# Reading a minibinder interface on a TauD/TfdA dioxygenase

The binder covers a largely hydrophobic stretch of beta strands, bordered by loops, on a TauD/TfdA family dioxygenase from Comamonadaceae. It is an 89-residue minibinder that pairs two of its own strands with the target's. All structures and binding changes here are computed, not measured.

Target sequence: MDMAHRPVPARYLVLGMLECSSGTAATELLDAGLLLPDELYEAASTEPFLVRTGAKSFYATIKGKGQPFLRLDPGCMEGATERARRLMARLGELCVPPTYVHRWTPGSVLVLDNWKVFHRRADARNDPTRALFRISILGESS

Starting binder: MKIINPDELSDKERKKGFKKLEKYIENNPYEIEISNDKGEYDLEKIDLKANAVVLFFDPDEDKLYIAKAELIREKGKIKLIEEDEEDDD

A model of the two together, with the target as the first chain:
Amino acid sequence: MDMAHRPVPARYLVLGMLECSSGTAATELLDAGLLLPDELYEAASTEPFLVRTGAKSFYATIKGKGQPFLRLDPGCMEGATERARRLMARLGELCVPPTYVHRWTPGSVLVLDNWKVFHRRADARNDPTRALFRISILGESS
Amino acid sequence: MKIINPDELSDKERKKGFKKLEKYIENNPYEIEISNDKGEYDLEKIDLKANAVVLFFDPDEDKLYIAKAELIREKGKIKLIEEDEEDDD
């Protein structure tokens, strides 16, 4: 999930492929509601994570009270309890299939709801010609 | 939440949901960045027209949509225009 390190992540993302080769990795889209199985929901709502953005940090749960998004990015979130660390490890072991696979061509664009859609790069050989732009639509102070 | 093809919605429901998305995009600030940018691109100055696949959420209906649209960026403004299908596919 993009911008998990912000208090409120951007709501909409515009991803555009400026340049790529024919073998460039697709972008896989997942319904965020499928990333959190019911058995882990209580821990996701209560266990604290330290969220880091450079020199700044804050504590948050994966599912905040009244929060319309799931905060989930192992790259910037560290469990603050052993239960939180186990939760992150368990979520990393899930093999959630993509809901939609976006295949790129040069000049194509994908607009997604970053609060409800988790996105990831598909497995593929590295494409050194790949140039992807991102426009993050900010709703509130972030 | 359920992913819904636009063809599964009434025209009124689809247009209402997309209209909210259009207003959100047009009326809010944005940030722009590029992966693998080595200083060769100045996206702040580039006008853009592109065909887009849109996947958005309507919170009033608790629905997620996949639709086709045209994305336009001109003079620092972003517009998203939904493509209506006029012919039977």

Each candidate is compared with the parent sequence, meaning the best design so far. Replacements are always in the binder.

## The first strand and the loops

Making p.Tyr24Asp, p.Glu31Phe and p.Ile34Leu produces much looser predicted binding than the parent sequence. No reliable pose emerges. In the parent, helix residue Tyr24 lies against target Tyr12 and Ile137, Glu31 forms a salt bridge with target Arg6, and Ile34 touches target Leu18 and Phe133. Losing the ring or the charge could each matter.

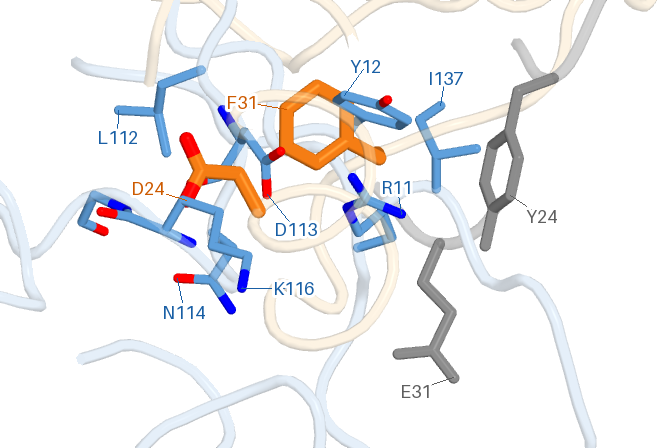
The p.Glu31Phe and p.Tyr24Asp replacements overlaid on the parent pose near target Arg11, Tyr12 and Ile137, with old side chains gray, new ones orange and target residues blue. Throughout, dashed lines are the polar contacts of just the one model drawn; the text follows the consensus of the predictions, so the two can differ.

For the candidate with p.Pro29Leu, p.Glu31Gln and p.Asn36Asp, predicted binding strength shrinks sharply. Its placement is also uncertain. Gln31 lacks the charge that pairs with target Arg6, while the other replacements alter loop residues that hydrogen-bond to the backbone of target Leu138 and Arg130.

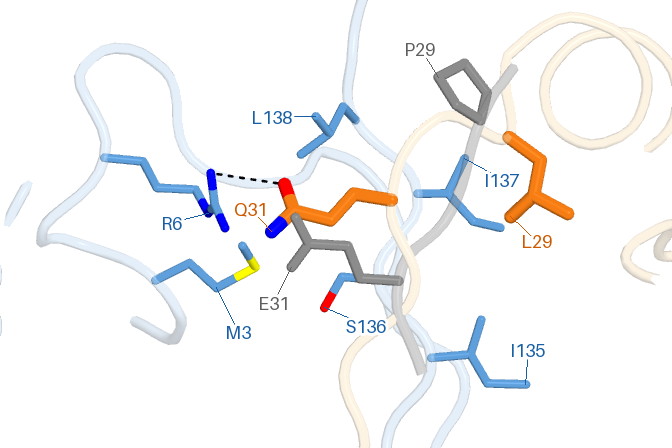
The p.Glu31Gln and p.Pro29Leu replacements beside target Arg6, Ser136 and Leu138.

Following p.Asn28Gln and p.Phe57Ser, the binder is expected to hold the target more tightly. Residue 28 shifts from target Leu138 to Ile137. Phe57 rests against target Lys116 and bonds to Asp113 through its backbone, whereas Ser57 hydrogen-bonds to target Arg11, Asp113 and Tyr12. A small hydroxyl side chain plausibly suits this polar corner. Both replacements carry forward.

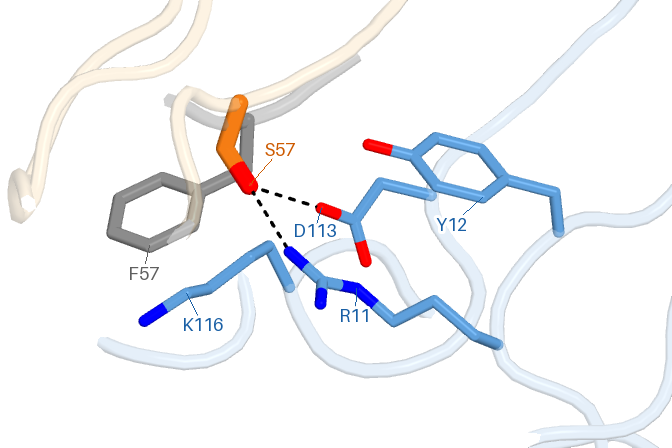
The p.Phe57Ser replacement among target Arg11, Tyr12, Asp113 and Lys116.

## Side chains along the paired strands

The candidate with p.Glu33Lys, p.Val53Ala and p.Leu71Ala is a worse predicted binder than the parent sequence. Backbone pairing survives, but Lys33 puts a positive charge beside target Arg134 where there was a salt bridge. Ala53 gives up packing against target Tyr100, His102 and Leu110, and Ala71 loses target Val14 and only grazes Val109. Repulsion and lost packing may both contribute.

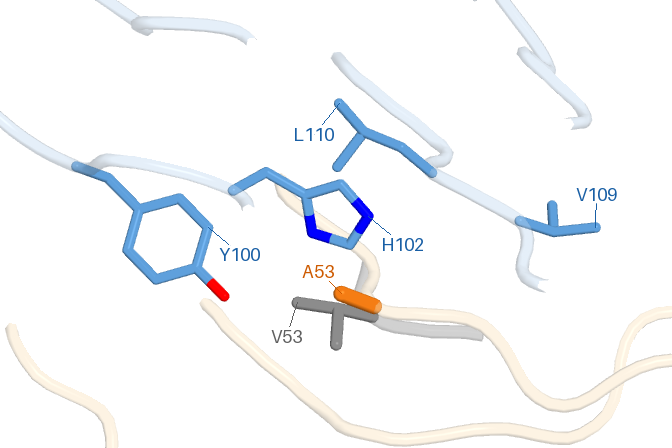
The p.Val53Ala replacement near target Tyr100, His102, Val109 and Leu110.

Combining p.Ile34Phe, p.Asp62Gly and p.Leu71Phe gives tighter predicted binding. On the first strand, Phe34 keeps target Leu18 and Phe133 and adds Ala131 and Leu132. On the third, Phe71 adds target Ile135 to Val14 and Val109. The rings probably cover this nonpolar surface more fully, offsetting the loss of Asp62's salt bridge with target Lys116. This becomes the parent sequence.

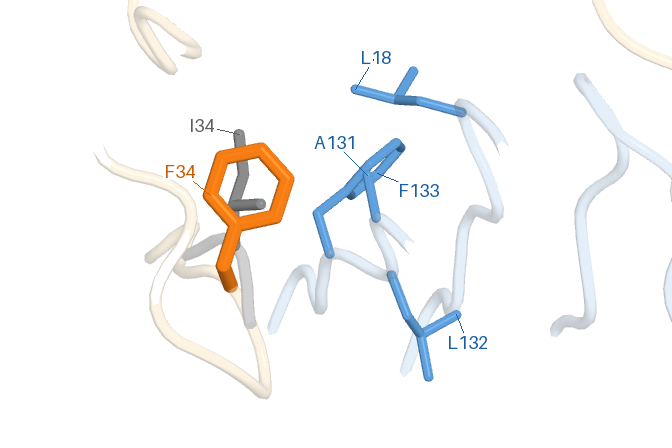
The p.Ile34Phe replacement with target Leu18, Ala131, Leu132 and Phe133.

With p.Met1Gly, p.Leu55Phe, p.Pro59Asp and p.Ile66Leu, predicted binding strength grows. Phe55, on the second strand, extends beyond target Leu29 to Tyr100, Leu110 and Leu112, and loop residue Asp59 gains a salt bridge with target Arg11. These gains seem to outweigh residues 1 and 66 letting go of target Asp31 and Tyr100, respectively. All four replacements are kept.

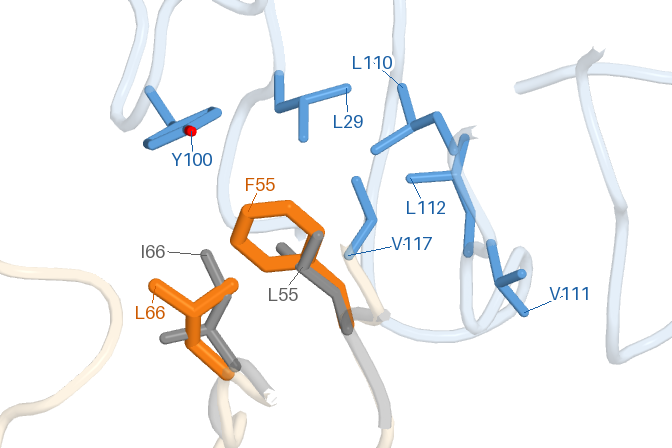
The p.Leu55Phe and p.Ile66Leu replacements around target Leu29, Tyr100, Leu110 and Leu112.

After p.Tyr24Gln, p.Glu31Asp, p.Leu48Phe and p.Val54Tyr, the binder is predicted to bind far less tightly. There is no dependable structure to inspect. Gln24 removes a ring, the shorter Asp31 may not reach target Arg6, and the larger residues 48 and 54 might crowd target Phe133 and Val111. Every candidate altering Glu31 fares badly, though none alters it alone.

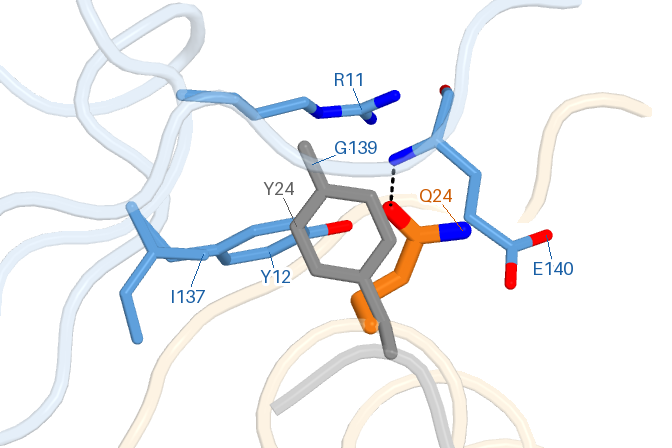
The p.Tyr24Gln replacement near target Arg11, Tyr12, Ile137 and Gly139.

The candidate carrying p.Tyr30Ile and p.Asn51Leu is a much poorer predicted binder. The model cannot place it with confidence. In the parent, Tyr30 covers target Ile135 and Ile137, which isoleucine may do less well. Asn51 pairs with target Val109 through its backbone, so its contacts suggest no clear cost for leucine.

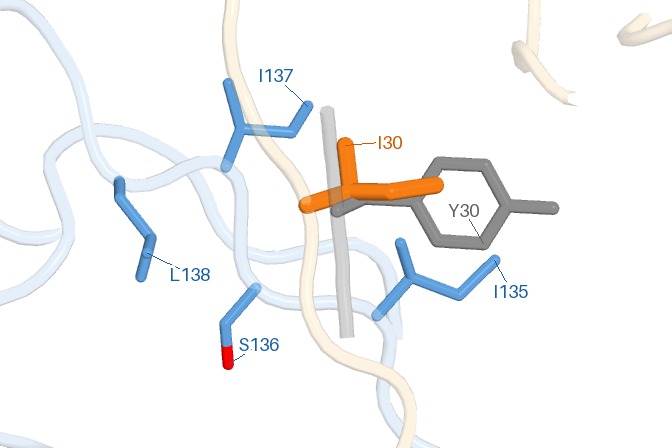
The p.Tyr30Ile replacement by target Ile135, Ser136, Ile137 and Leu138.

## The surface around target Phe133 and Ile135

Introducing p.Ile25Val, p.Ser35Val and p.Leu43Val produces much looser predicted binding. Val25 still touches target Ile137, and residue 43 has no lasting contact either way. Val35 retains backbone pairing with target Leu132 and gains packing there, but loses serine's additional hydrogen bond to that backbone. The missing hydroxyl may matter, although the contacts hardly explain so large a drop.

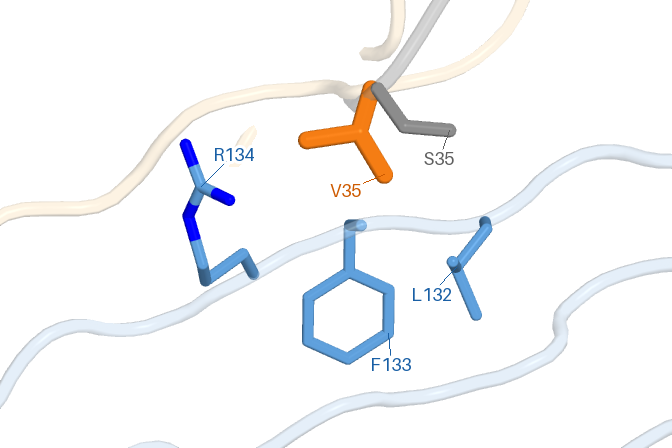
The p.Ser35Val replacement alongside target Leu132, Phe133 and Arg134.

For p.Leu21Val, p.Ile32Ala and p.Leu48Phe together, computed binding strength falls. Residues 21 and 48 keep their partners, target Tyr12 and Phe133. Ala32, however, loses isoleucine's packing on target Phe133 and makes only glancing contact with Ile135, probably leaving a gap. Binder Ser35 and Lys38 also lose hydrogen bonds.

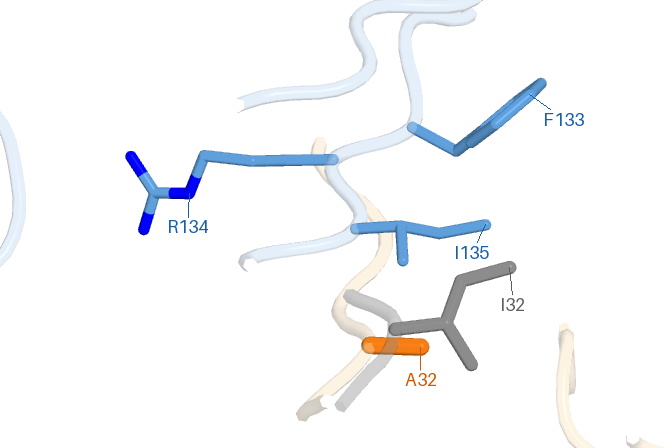
The p.Ile32Ala replacement facing target Phe133, Arg134 and Ile135.

Following p.Tyr30Phe, p.Tyr41Glu, p.Glu44Met and p.Val54Leu, the binder is expected to bind much more weakly. No trustworthy pose results. Glu41 puts a charge where tyrosine covers target Leu18 and Ala131, a plausible penalty. The lost hydroxyl at 30 or extra bulk against target Val111 at 54 could also count, while Glu44 has no steady contact to lose.

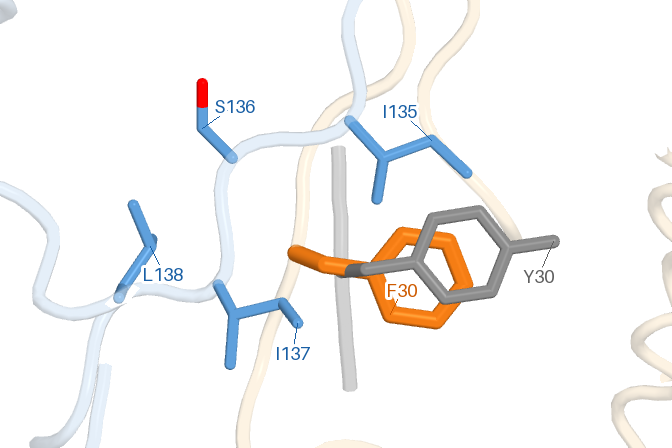
The p.Tyr30Phe replacement next to target Ile135 and Ile137.

The candidate with p.Ile32Ala, p.Leu43Val and p.Leu48Phe is a weaker predicted binder than the parent sequence. Phe48 now reaches target Val109 as well as Phe133, but Ala32 again loses most of its packing, and Val43 stays clear of the target. Shrinking Ile32 is the likelier cause, though both candidates with Ala32 also carry Phe48.

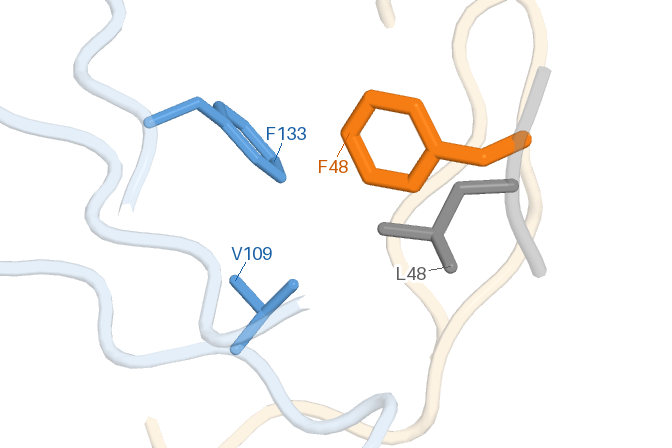
The p.Leu48Phe replacement with target Val109 and Phe133.

## The second strand, helix and flanking loops

Together, p.Phe34Ile, p.Val53Ile, p.Val54Gln and p.Phe55Trp produce far looser predicted binding. Ile34 retains only target Phe133, and polar Gln54 scarcely meets target Val111. Trp55 leaves phenylalanine's site for target Asp31, Thr99 and Val117. Backbone bonds from residue 53 to target Val109 and from 55 to Val111 disappear, suggesting that the new side chains disturb strand pairing.

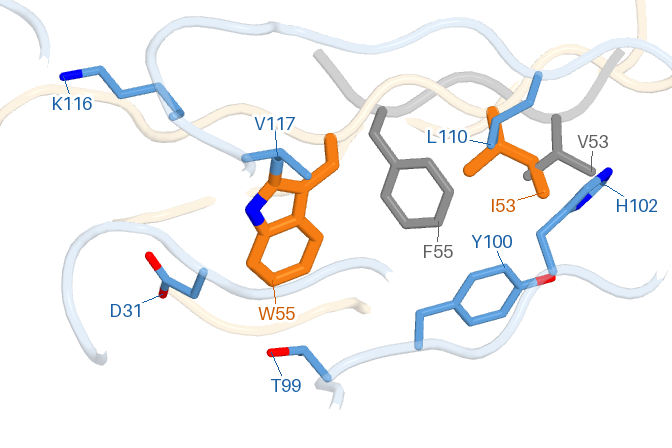
The p.Phe55Trp and p.Val53Ile replacements near target Asp31, Thr99, Tyr100, Leu110 and Val117.

With p.Tyr24Asp, p.Ile25Val and p.Ala67Leu, predicted binding strength declines. Asp24 keeps target Tyr12 but loses Ile137 and Gly139. Val25 touches both Tyr12 and Ile137, and residue 67 has no stable target contact before or after. As in the other candidates lacking Tyr24, the missing ring may contribute.

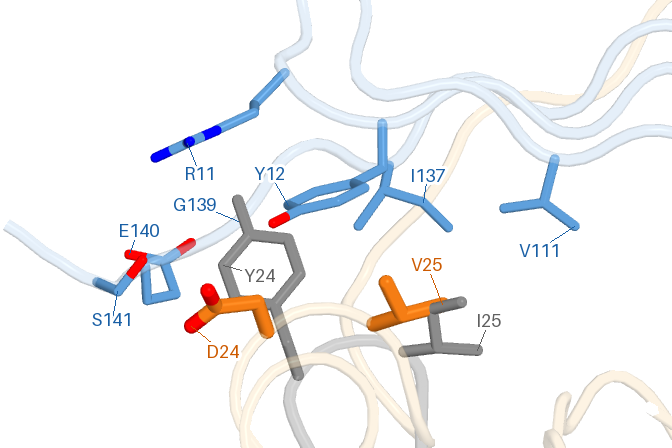
The p.Tyr24Asp and p.Ile25Val replacements near target Tyr12, Ile137 and Gly139.

After p.Ile25Trp and p.Ala50Gln, the binder is predicted to hold the target far less tightly. Trp25 adds target Val14 and Val111 to Ile137, but Gln50 loses alanine's contact with target Val109. Binder Ile32, Phe34 and Lys38 also shed contacts, so the added bulk may shift the fit elsewhere.

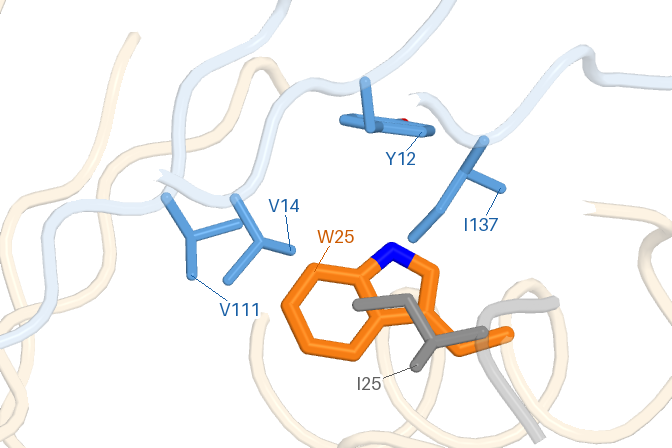
The p.Ile25Trp replacement among target Tyr12, Val14, Val111 and Ile137.

The candidate with p.Tyr41Phe, p.Leu48Lys and p.Leu64Ala is a far worse predicted binder. Its pose is unresolved. Lys48 brings a charge to the site where leucine meets target Phe133, probably a poor match. Ala64 shortens the side chain touching target Val117, while Phe41 keeps a ring but drops the hydroxyl.

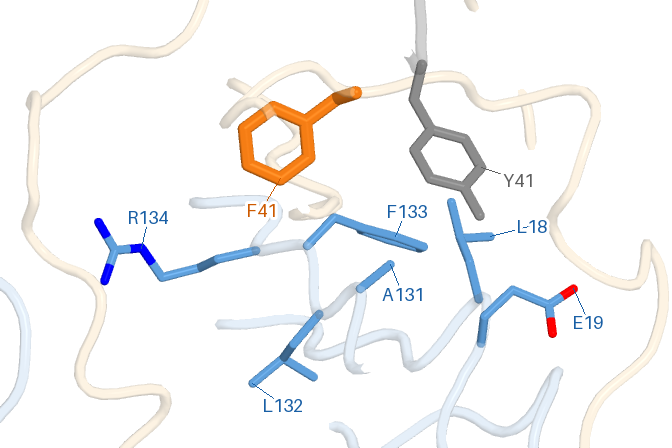
The p.Tyr41Phe replacement overlaid on the parent pose near target Leu18, Glu19 and Ala131.

Making p.Leu21Phe, p.Lys38Arg, p.Asp58Glu and p.Phe71Tyr yields much looser predicted binding. With no convincing pose, the cause is unclear. In the parent, Lys38 bonds to the backbone of target Pro128 and Arg130, Leu21 touches target Tyr12, and Asp58 grazes target Arg11. The larger replacements may fit poorly, and Tyr71 could bury a hydroxyl among target Val14, Val109 and Ile135.

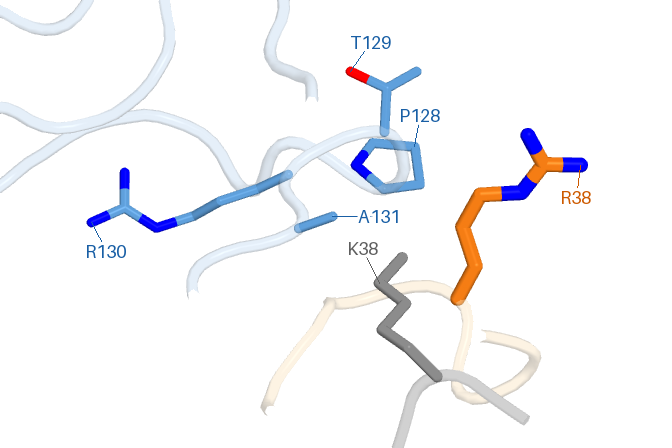
The p.Lys38Arg replacement overlaid on the parent pose beside target Pro128, Arg130 and Ala131.

## The whole interface

The best design carries p.Met1Gly, p.Asn28Gln, p.Ile34Phe, p.Leu55Phe, p.Phe57Ser, p.Pro59Asp, p.Asp62Gly, p.Ile66Leu and p.Leu71Phe. It is predicted to bind far better than the starting binder, with a confidently modelled interface.

Final binder: GKIINPDELSDKERKKGFKKLEKYIENQPYEIEFSNDKGEYDLEKIDLKANAVVFFSDDDEGKLYLAKAEFIREKGKIKLIEEDEEDDD

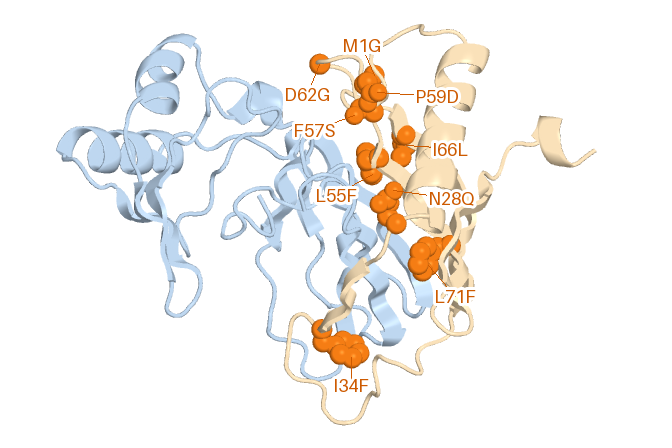
The final complex, with the target pale blue, the binder pale orange and side chains that differ from the start as orange spheres.

No replacement is tested alone, so individual preferences remain inferences. The predictions favor backbone pairing of binder residues 29 to 35 with target Leu132 to Leu138, and of 51 to 55 with target Val109 to Asp113. Around these strands they favor close nonpolar packing: phenylalanine at binder positions 34, 55 and 71, tyrosine at 24, 30 and 41, and aliphatic side chains at 25, 32, 48, 53 and 54.

At the edges, they favor binder Glu31, Glu33 and Asp59 opposite target Arg6, Arg134 and Arg11, with Ser35, Lys38 and Ser57 supplying hydrogen bonds. They argue against alanine in place of larger packed residues, polar or charged groups on the hydrophobic surface, a positive charge facing target Arg134, and tryptophan at binder positions 25 or 55.